# Side-chain requirements for a minibinder against a sunflower transcription termination factor

The target was a putative mitochondrial transcription termination factor from sunflower (Helianthus annuus), possibly a single domain of the protein. Its binding site spanned helices and loops bearing aromatic, aliphatic, polar and basic side chains.

Target sequence: MRFLQDVGFSVVESRRVCGRFPAIFGYGIENNLRPKYFYLVRDMKRDGREEVNKFPQYFGFSLEKRIKVRHLHLKMRNVDREVPLNRMLLWSDQRFYKKWK

Starting sequence of the 92-residue minibinder: MKVVDLFRRIADAYRNGEISEMIAYQLVSTLLQVYLGVSAYEAAEKGAKFVAAAFGDKAFAEFAEKFEDYEVSDEVLEDLDDFAEYLKKQEQ

Modelled complex:
């Protein structure tokens, strides 16, 4: 919540994200949300505010076990920028690795 | 497929204890926002109302009726099933 405002989300946008994912307050915000947001912007090179507003569920995925693993897999295939986050992260391993062998 | 059929599937899973209240909320709010274009705020509100209505036959029918004419791709069921499985693992 305060973290989101620190990186440029409005109060309204922050409430929108928090309302969609109440469990966010049950995680260590500094240790859980900040690394995920910076990976999205700095490593995945996405518009962080736009992507999080479209898909706040992003914060519900493990950074090491899901986000990084799948991002790097798509990056090796040069499609990481084209795949919507919901397909990248929501799909089972079977569907994901079958689609992007 | 009809959105009301997705609501029934999610409600059945919740009523049977297959998914938690939090997972039911997340699945419904995701369906509304990501696949139906409902605002994030409204999707959260309706997700909470879904959970509150899930065990009442009349309340659930009234909730679902508002979406009677809505359809989504059949792929959405698979997406939501996949998300539910991920969320269950996170709760363990």
């Amino acid at each position: 919540m305060r973290f989101l405002q620190d990186v440029g989300f409005s109060v309204v946008e922050s409430r929108r994200v928090c309302g969609r994912f109440p469990a966010i307050f049950g995680y260590g915000i500094e240790n859980n949300l900040r690394p995920k947001y910076f990976y999205l912007v700095r490593d995945m090179k996405r518009d962080g505010r736009e992507e999080v507003n479209k898909f706040p569920q992003y914060f519900g995925f493990s950074l090491e076990k899901r986000i990084k693993v799948r991002h790097l897999h798509l990056k090796m295939r040069n499609v990481d920028r084209e795949v919507p986050l919901n397909r990248m992260l929501l799909w089972s391993d079977q569907r994901f690795y079958k689609k992007w062998k | 497929m009809k959105v009301v059929d997705l609501f029934r599937r999610i409600a059945d899973a919740y009523r049977n204890g297959e998914i938690s209240e939090m997972i039911a909320y997340q699945l419904v709010s995701t369906l509304l926002q990501v696949y139906l274009g409902v605002s994030a705020y409204e999707a959260a509100e309706k997700g909470a109302k879904f959970v509150a209505a899930a065990f009442g036959d009349k309340a659930f029918a009234e909730f679902a009726e508002k979406f009677e004419d809505y359809e989504v791709s059949d792929e959405v069921l698979e997406d939501l099933d996949d998300f539910a499985e991920y969320l269950k693992k996170q709760e363990q």

All structures and effects on binding described here were computed, and experiments would be needed to confirm them. Each mutant was compared with the parent sequence, meaning the best design up to that point, and its substitutions were discarded unless stated otherwise.

## The acidic and aromatic face of helix 5

Leucine in place of binder Gln26, with lysine in place of Glu78, greatly reduced predicted binding. Leu26 still lay against target Phe21, but Lys78 exchanged a salt bridge with target Arg95 for a hydrogen bond to target Gln94, and the binder shifted. Charge reversal was a plausible cause, although it was not isolated.

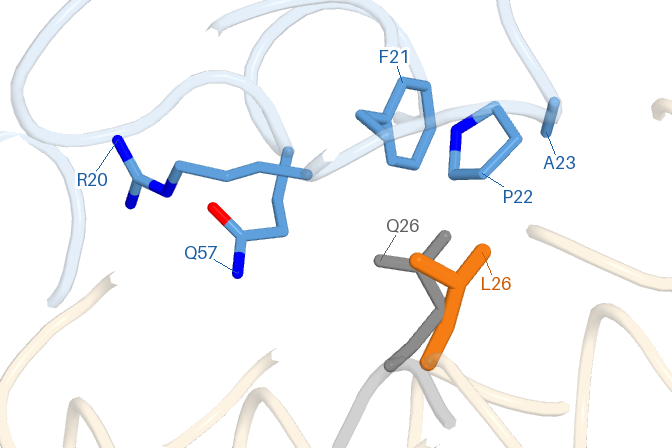
Leucine in place of Gln26 near target Arg20 and Phe21, with the old side chain gray, the new one orange and target residues blue. These views use one predicted model apiece and draw its polar contacts as dashes; a bond that most other predictions lack is treated as absent in the text.

Threonine in place of Glu78 was computed to be unfavorable. It kept contact with target Arg95 but could not form the salt bridge, suggesting that the negative charge contributed beyond packing alone.

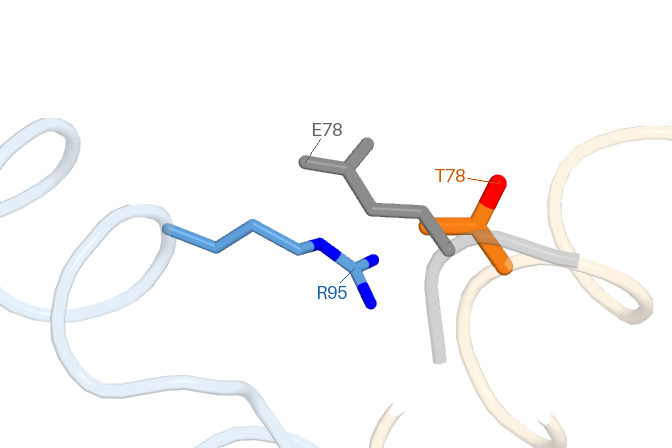
Threonine in place of Glu78, beside target Arg95.

Predicted binding fell sharply with alanine in place of Phe83 and phenylalanine in place of Tyr86. The mutant could not be placed reliably. In the parent sequence, Phe83 rested against target Gln57, Phe61 and Leu90, while Tyr86 hydrogen-bonded to the backbone of target Ser62. Losing the ring of one or the hydroxyl of the other could have been responsible.

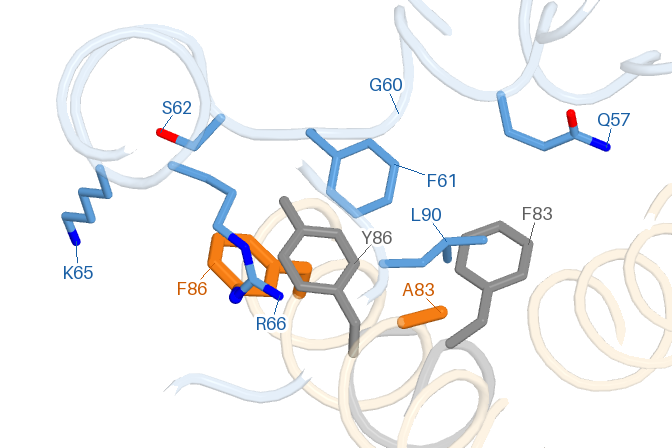
Alanine in place of Phe83 and phenylalanine in place of Tyr86, near target Phe61, Ser62 and Leu90.

Leucine in place of Asp79, together with threonine in place of Tyr86, was computed to be strongly unfavorable. No dependable binding arrangement emerged. Leucine could not reproduce the aspartate's hydrogen bond to target Trp91 or its salt bridge with target Arg95, and threonine was probably too short to cover target Phe61 and Arg66.

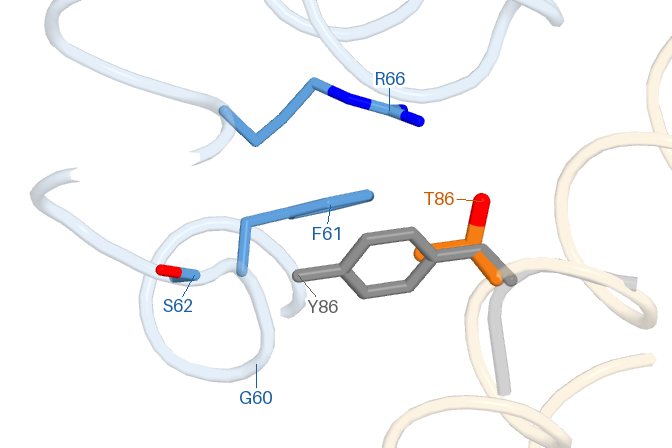
Threonine in place of Tyr86, overlaid on the parent pose near target Phe61 and Arg66.

Isoleucine in place of Glu78 and glutamate in place of Asp82 markedly reduced predicted binding. The binder's position became uncertain. Both original acids had paired with target Arg95, and Asp82 had also hydrogen-bonded to the backbone of target Ser92. One charge was removed, and the longer side chain may have misplaced the other.

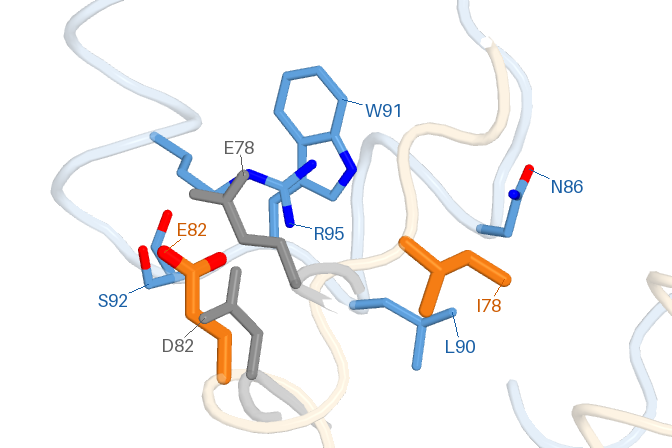
Isoleucine in place of Glu78 and glutamate in place of Asp82, overlaid on the parent pose near target Ser92 and Arg95.

## The polar face of helix 2

A mutant with lysine in place of Gln26, isoleucine in place of Gln33 and tryptophan in place of Asp82 was computed to be highly unfavorable. It yielded no trustworthy complex, so the cause remained open. Isoleucine could not supply the hydrogen bond from Gln33 to the backbone of target Asn53, and tryptophan put bulk where a small acid had met target Arg95.

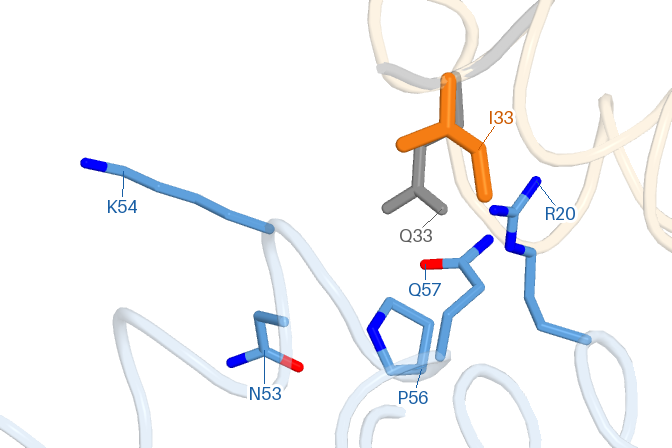
Isoleucine in place of Gln33, overlaid on the parent pose near target Asn53 and Pro56.

With glutamate in place of Gln26, alanine in place of Ser29 and methionine in place of Phe83, predicted binding was greatly reduced. Target Arg20 gained a salt bridge from Glu26 and contact with Ala29. Met83, however, retained only target Leu90 among the ring's former partners, a loss that may have outweighed those gains.

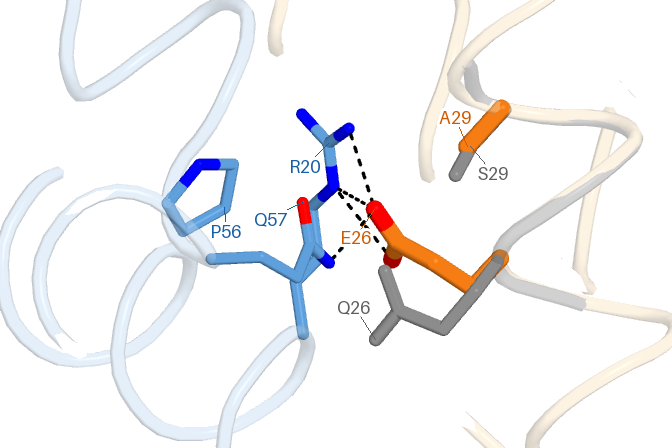
Glutamate in place of Gln26 and alanine in place of Ser29, near target Arg20 and Gln57.

Threonine in place of Gln33 improved predicted binding, and this mutant became the parent sequence. The glutamine had reached target Asn53 and Pro56, whereas threonine only grazed target Arg20 and Gln57. Elsewhere, binder Met22 met target Ala23, and binder Glu75 lost its salt bridge with target Arg87. These contacts did not readily explain the gain, although a shorter side chain may have let the helix settle better.

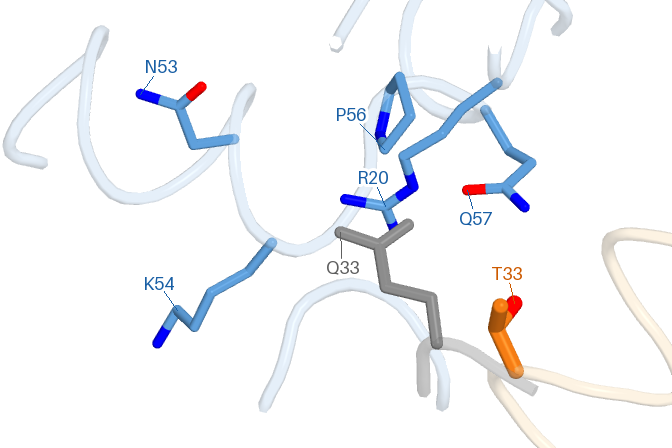
Threonine in place of Gln33, near target Asn53, Pro56 and Gln57.

## Helices 2 and 5 around target Phe61 and Leu90

Threonine in place of Ser29, asparagine in place of Asp82 and serine in place of Leu87 were together computed to be very unfavorable. In the new parent sequence, Asp82 paired with target Arg66 and Leu87 lay against target Phe21. Both interactions disappeared, and a hydrogen bond from Thr29 to the backbone of target Arg20 apparently did not compensate.

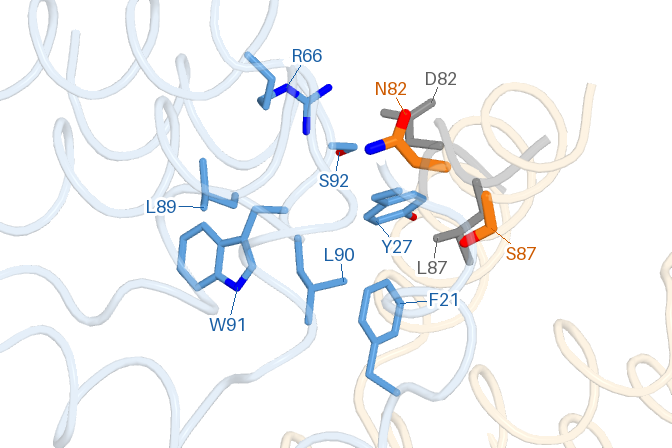
Asparagine in place of Asp82 and serine in place of Leu87, near target Phe21, Arg66 and Ser92.

Serine in place of Met22, threonine in place of Tyr25 and histidine in place of Glu78 reduced predicted binding severely. The resulting complex was too uncertain to interpret. Met22 and Tyr25 had both covered target Pro22, so smaller polar residues may have left it exposed. Glu78 had made only glancing contacts in this parent sequence.

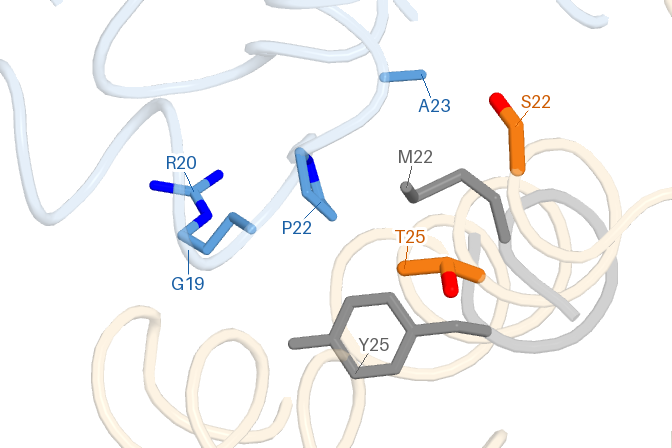
Serine in place of Met22 and threonine in place of Tyr25, near target Gly19, Pro22 and Ala23.

Predicted binding dropped steeply with arginine in place of Tyr35 and glutamine in place of Tyr86. Gln86 kept contact with target Phe61 and Arg66. Tyr35 had rested on target Leu90, whereas Arg35 brought a positive charge close to target Arg95. Repulsion was a likely contributor, though inseparable from the loss of the rings.

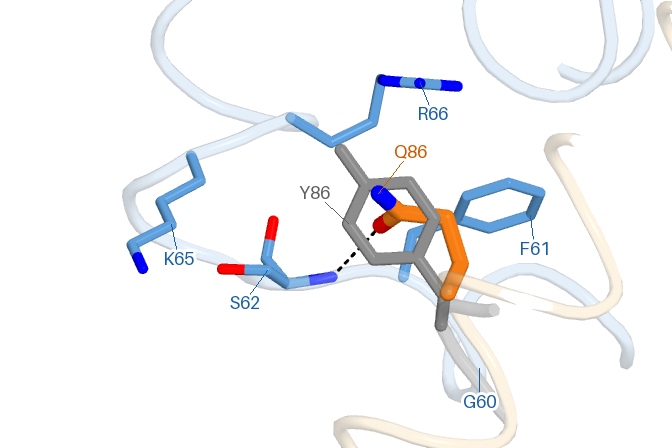
Glutamine in place of Tyr86, near target Phe61, Ser62 and Arg66.

The combination of isoleucine in place of Asp79, tyrosine in place of Phe83 and glutamate in place of Gln90 was computed to be unfavorable. Tyr83 preserved most of the ring's packing. Ile79 lacked the salt bridge with target Arg95, and Glu90 lost the glutamine's hydrogen bonds to target Asn32, Lys36 and the backbone of target Phe59 and Gly60. These polar losses seemed the likelier explanation.

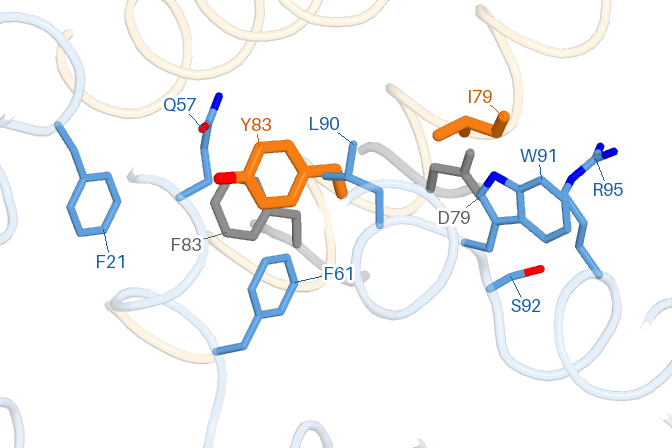
Isoleucine in place of Asp79 and tyrosine in place of Phe83, near target Phe61, Trp91 and Arg95.

Asparagine in place of Met22, methionine in place of Phe83 and phenylalanine in place of Tyr86 greatly reduced predicted binding. Met83 did not reach target Phe61, and the binder shifted so that Phe86 took over the former partners of Phe83. Binder Tyr25 lost its hold on target Gly19 and Pro22, suggesting that the rearrangement strained the fit of helix 2.

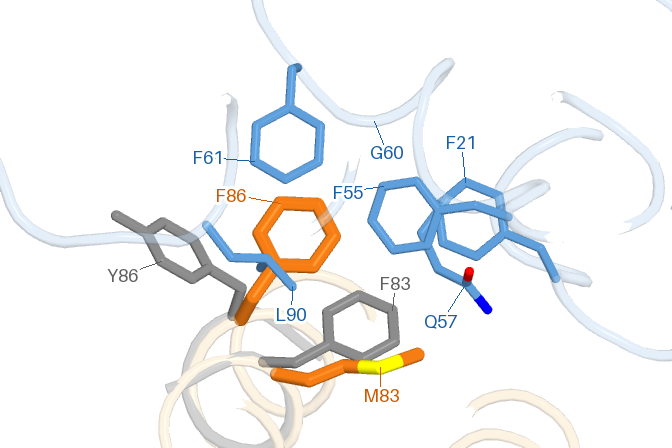
Methionine in place of Phe83 and phenylalanine in place of Tyr86, near target Gln57, Phe61 and Leu90.

Serine in place of Met22, tyrosine in place of Phe83 and phenylalanine in place of Tyr86 left predicted binding essentially unchanged, and the parent sequence was retained. Ser22 made no lasting contact, but Tyr83 stayed against target Gln57, Phe61 and Leu90, and Phe86 against target Phe61. Comparison with the preceding mutant pointed to the ring at position 83 as important, although position 22 also differed. The Tyr86 hydroxyl appeared dispensable here, perhaps offset by new polar contacts elsewhere.

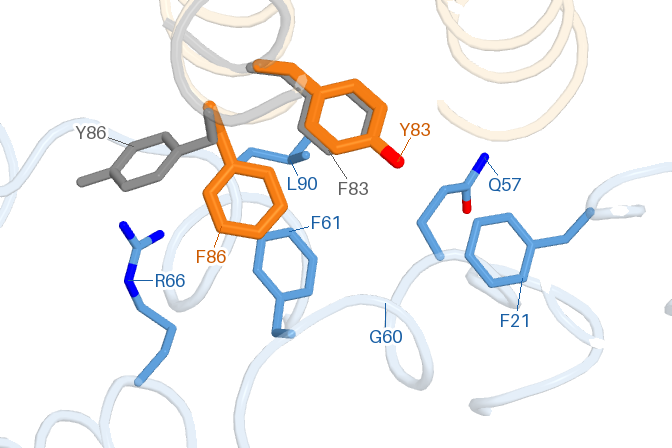
Tyrosine in place of Phe83 and phenylalanine in place of Tyr86, near target Gln57, Phe61 and Leu90.

## Helices 2 and 3 around target Ile24 and Tyr27

Tyrosine in place of both Gln26 and Glu45 was computed to be favorable, and the pair was carried forward. The binder shifted, with position 26 leaving target Arg20 and Phe21 for target Ile24 and Tyr27. Tyr45 merely brushed target Val17, while binder Tyr41 reached target Val12 and binder Thr33 hydrogen-bonded to target Gln57. Broader hydrophobic contact may have helped, but neither substitution could be credited alone.

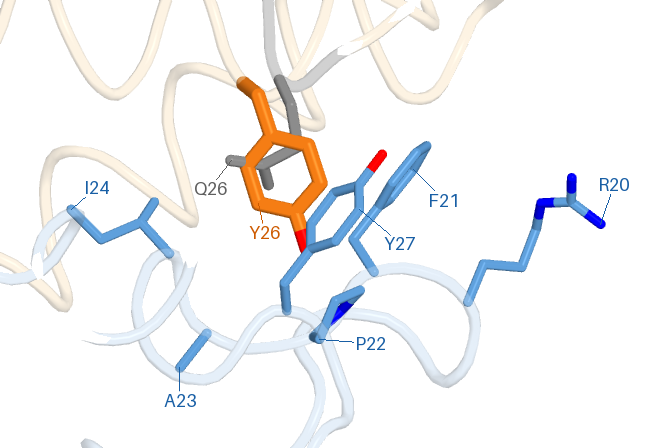
Tyrosine in place of Gln26, near target Phe21, Ile24 and Tyr27.

Glutamine in place of Tyr26, leucine in place of Tyr41 and tyrosine in place of Ala48 improved predicted binding, giving a new parent sequence. The binder moved again. The restored Gln26 lay against target Gly26, leaving target Tyr27 to binder Glu21 and Met22. Leu41 exchanged target Val12 for light contacts that included target Phe9, Val17 and Ile24, and position 48 moved from target Phe21 to target Arg20. The gain probably reflected the overall seating of both helices.

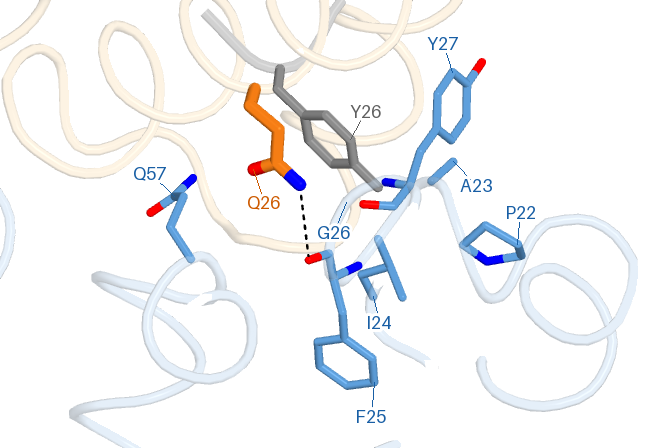
Glutamine in place of Tyr26, near target Ile24, Gly26 and Tyr27.

With phenylalanine in place of Glu21 and leucine in place of Tyr86, predicted binding was greatly reduced. The new phenylalanine kept neither the glutamate's hydrogen bond to target Tyr27 nor its packing there. Leu86 touched target Phe61 but lost target Ser62 and Arg66. Binder Tyr25 and Ser29 also lost hydrogen bonds, suggesting a wider loosening that either substitution could have caused.

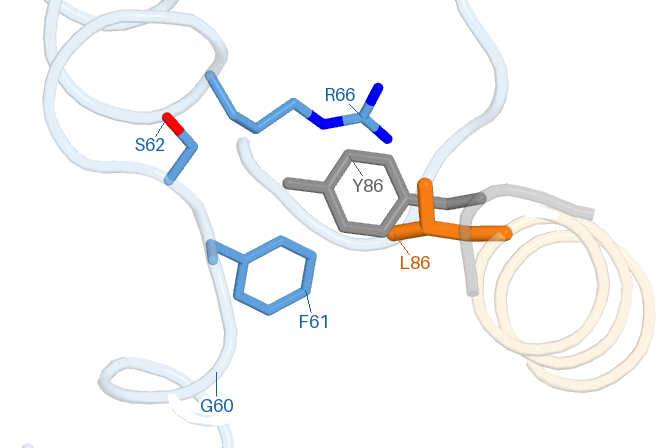
Leucine in place of Tyr86, near target Phe61, Ser62 and Arg66.

## The interface as a whole

The best design carried threonine in place of Gln33, leucine in place of Tyr41, and tyrosine in place of both Glu45 and Ala48. Its interface was modelled with confidence, and predicted binding was greatly improved over the start.

Final sequence: MKVVDLFRRIADAYRNGEISEMIAYQLVSTLLTVYLGVSALEAAYKGYKFVAAAFGDKAFAEFAEKFEDYEVSDEVLEDLDDFAEYLKKQEQ

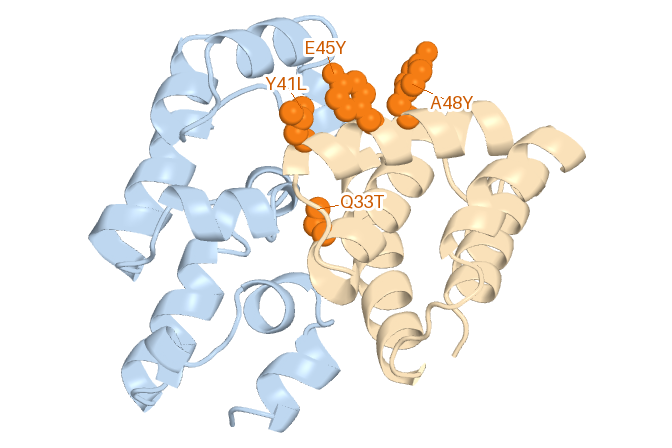
The final complex, with the target pale blue, the binder pale orange and side chains that differ from the start shown as orange spheres.

On binder helix 5, the predictions favored acids at positions 78, 79 and 82 around target Arg95, and aromatic rings at 83 and 86 against target Phe61. Phenylalanine and tyrosine both appeared acceptable at these aromatic positions in at least one combination.

On helix 2, they favored a short polar threonine at 33 beside target Gln57. The best design also used Ser29 to hydrogen-bond to that glutamine, Glu21 to engage target Tyr27, and Tyr25 to cover target Ala23. On helix 3, Leu41, Tyr45 and Tyr48 were favored as a set.

The predictions argued against removing the helix 5 acids, placing positive charge near target Arg95, or replacing either helix 5 ring with a nonaromatic side chain. Only the threonines at 33 and 78 were tested singly, so the other preferences remained inferences from combined substitutions.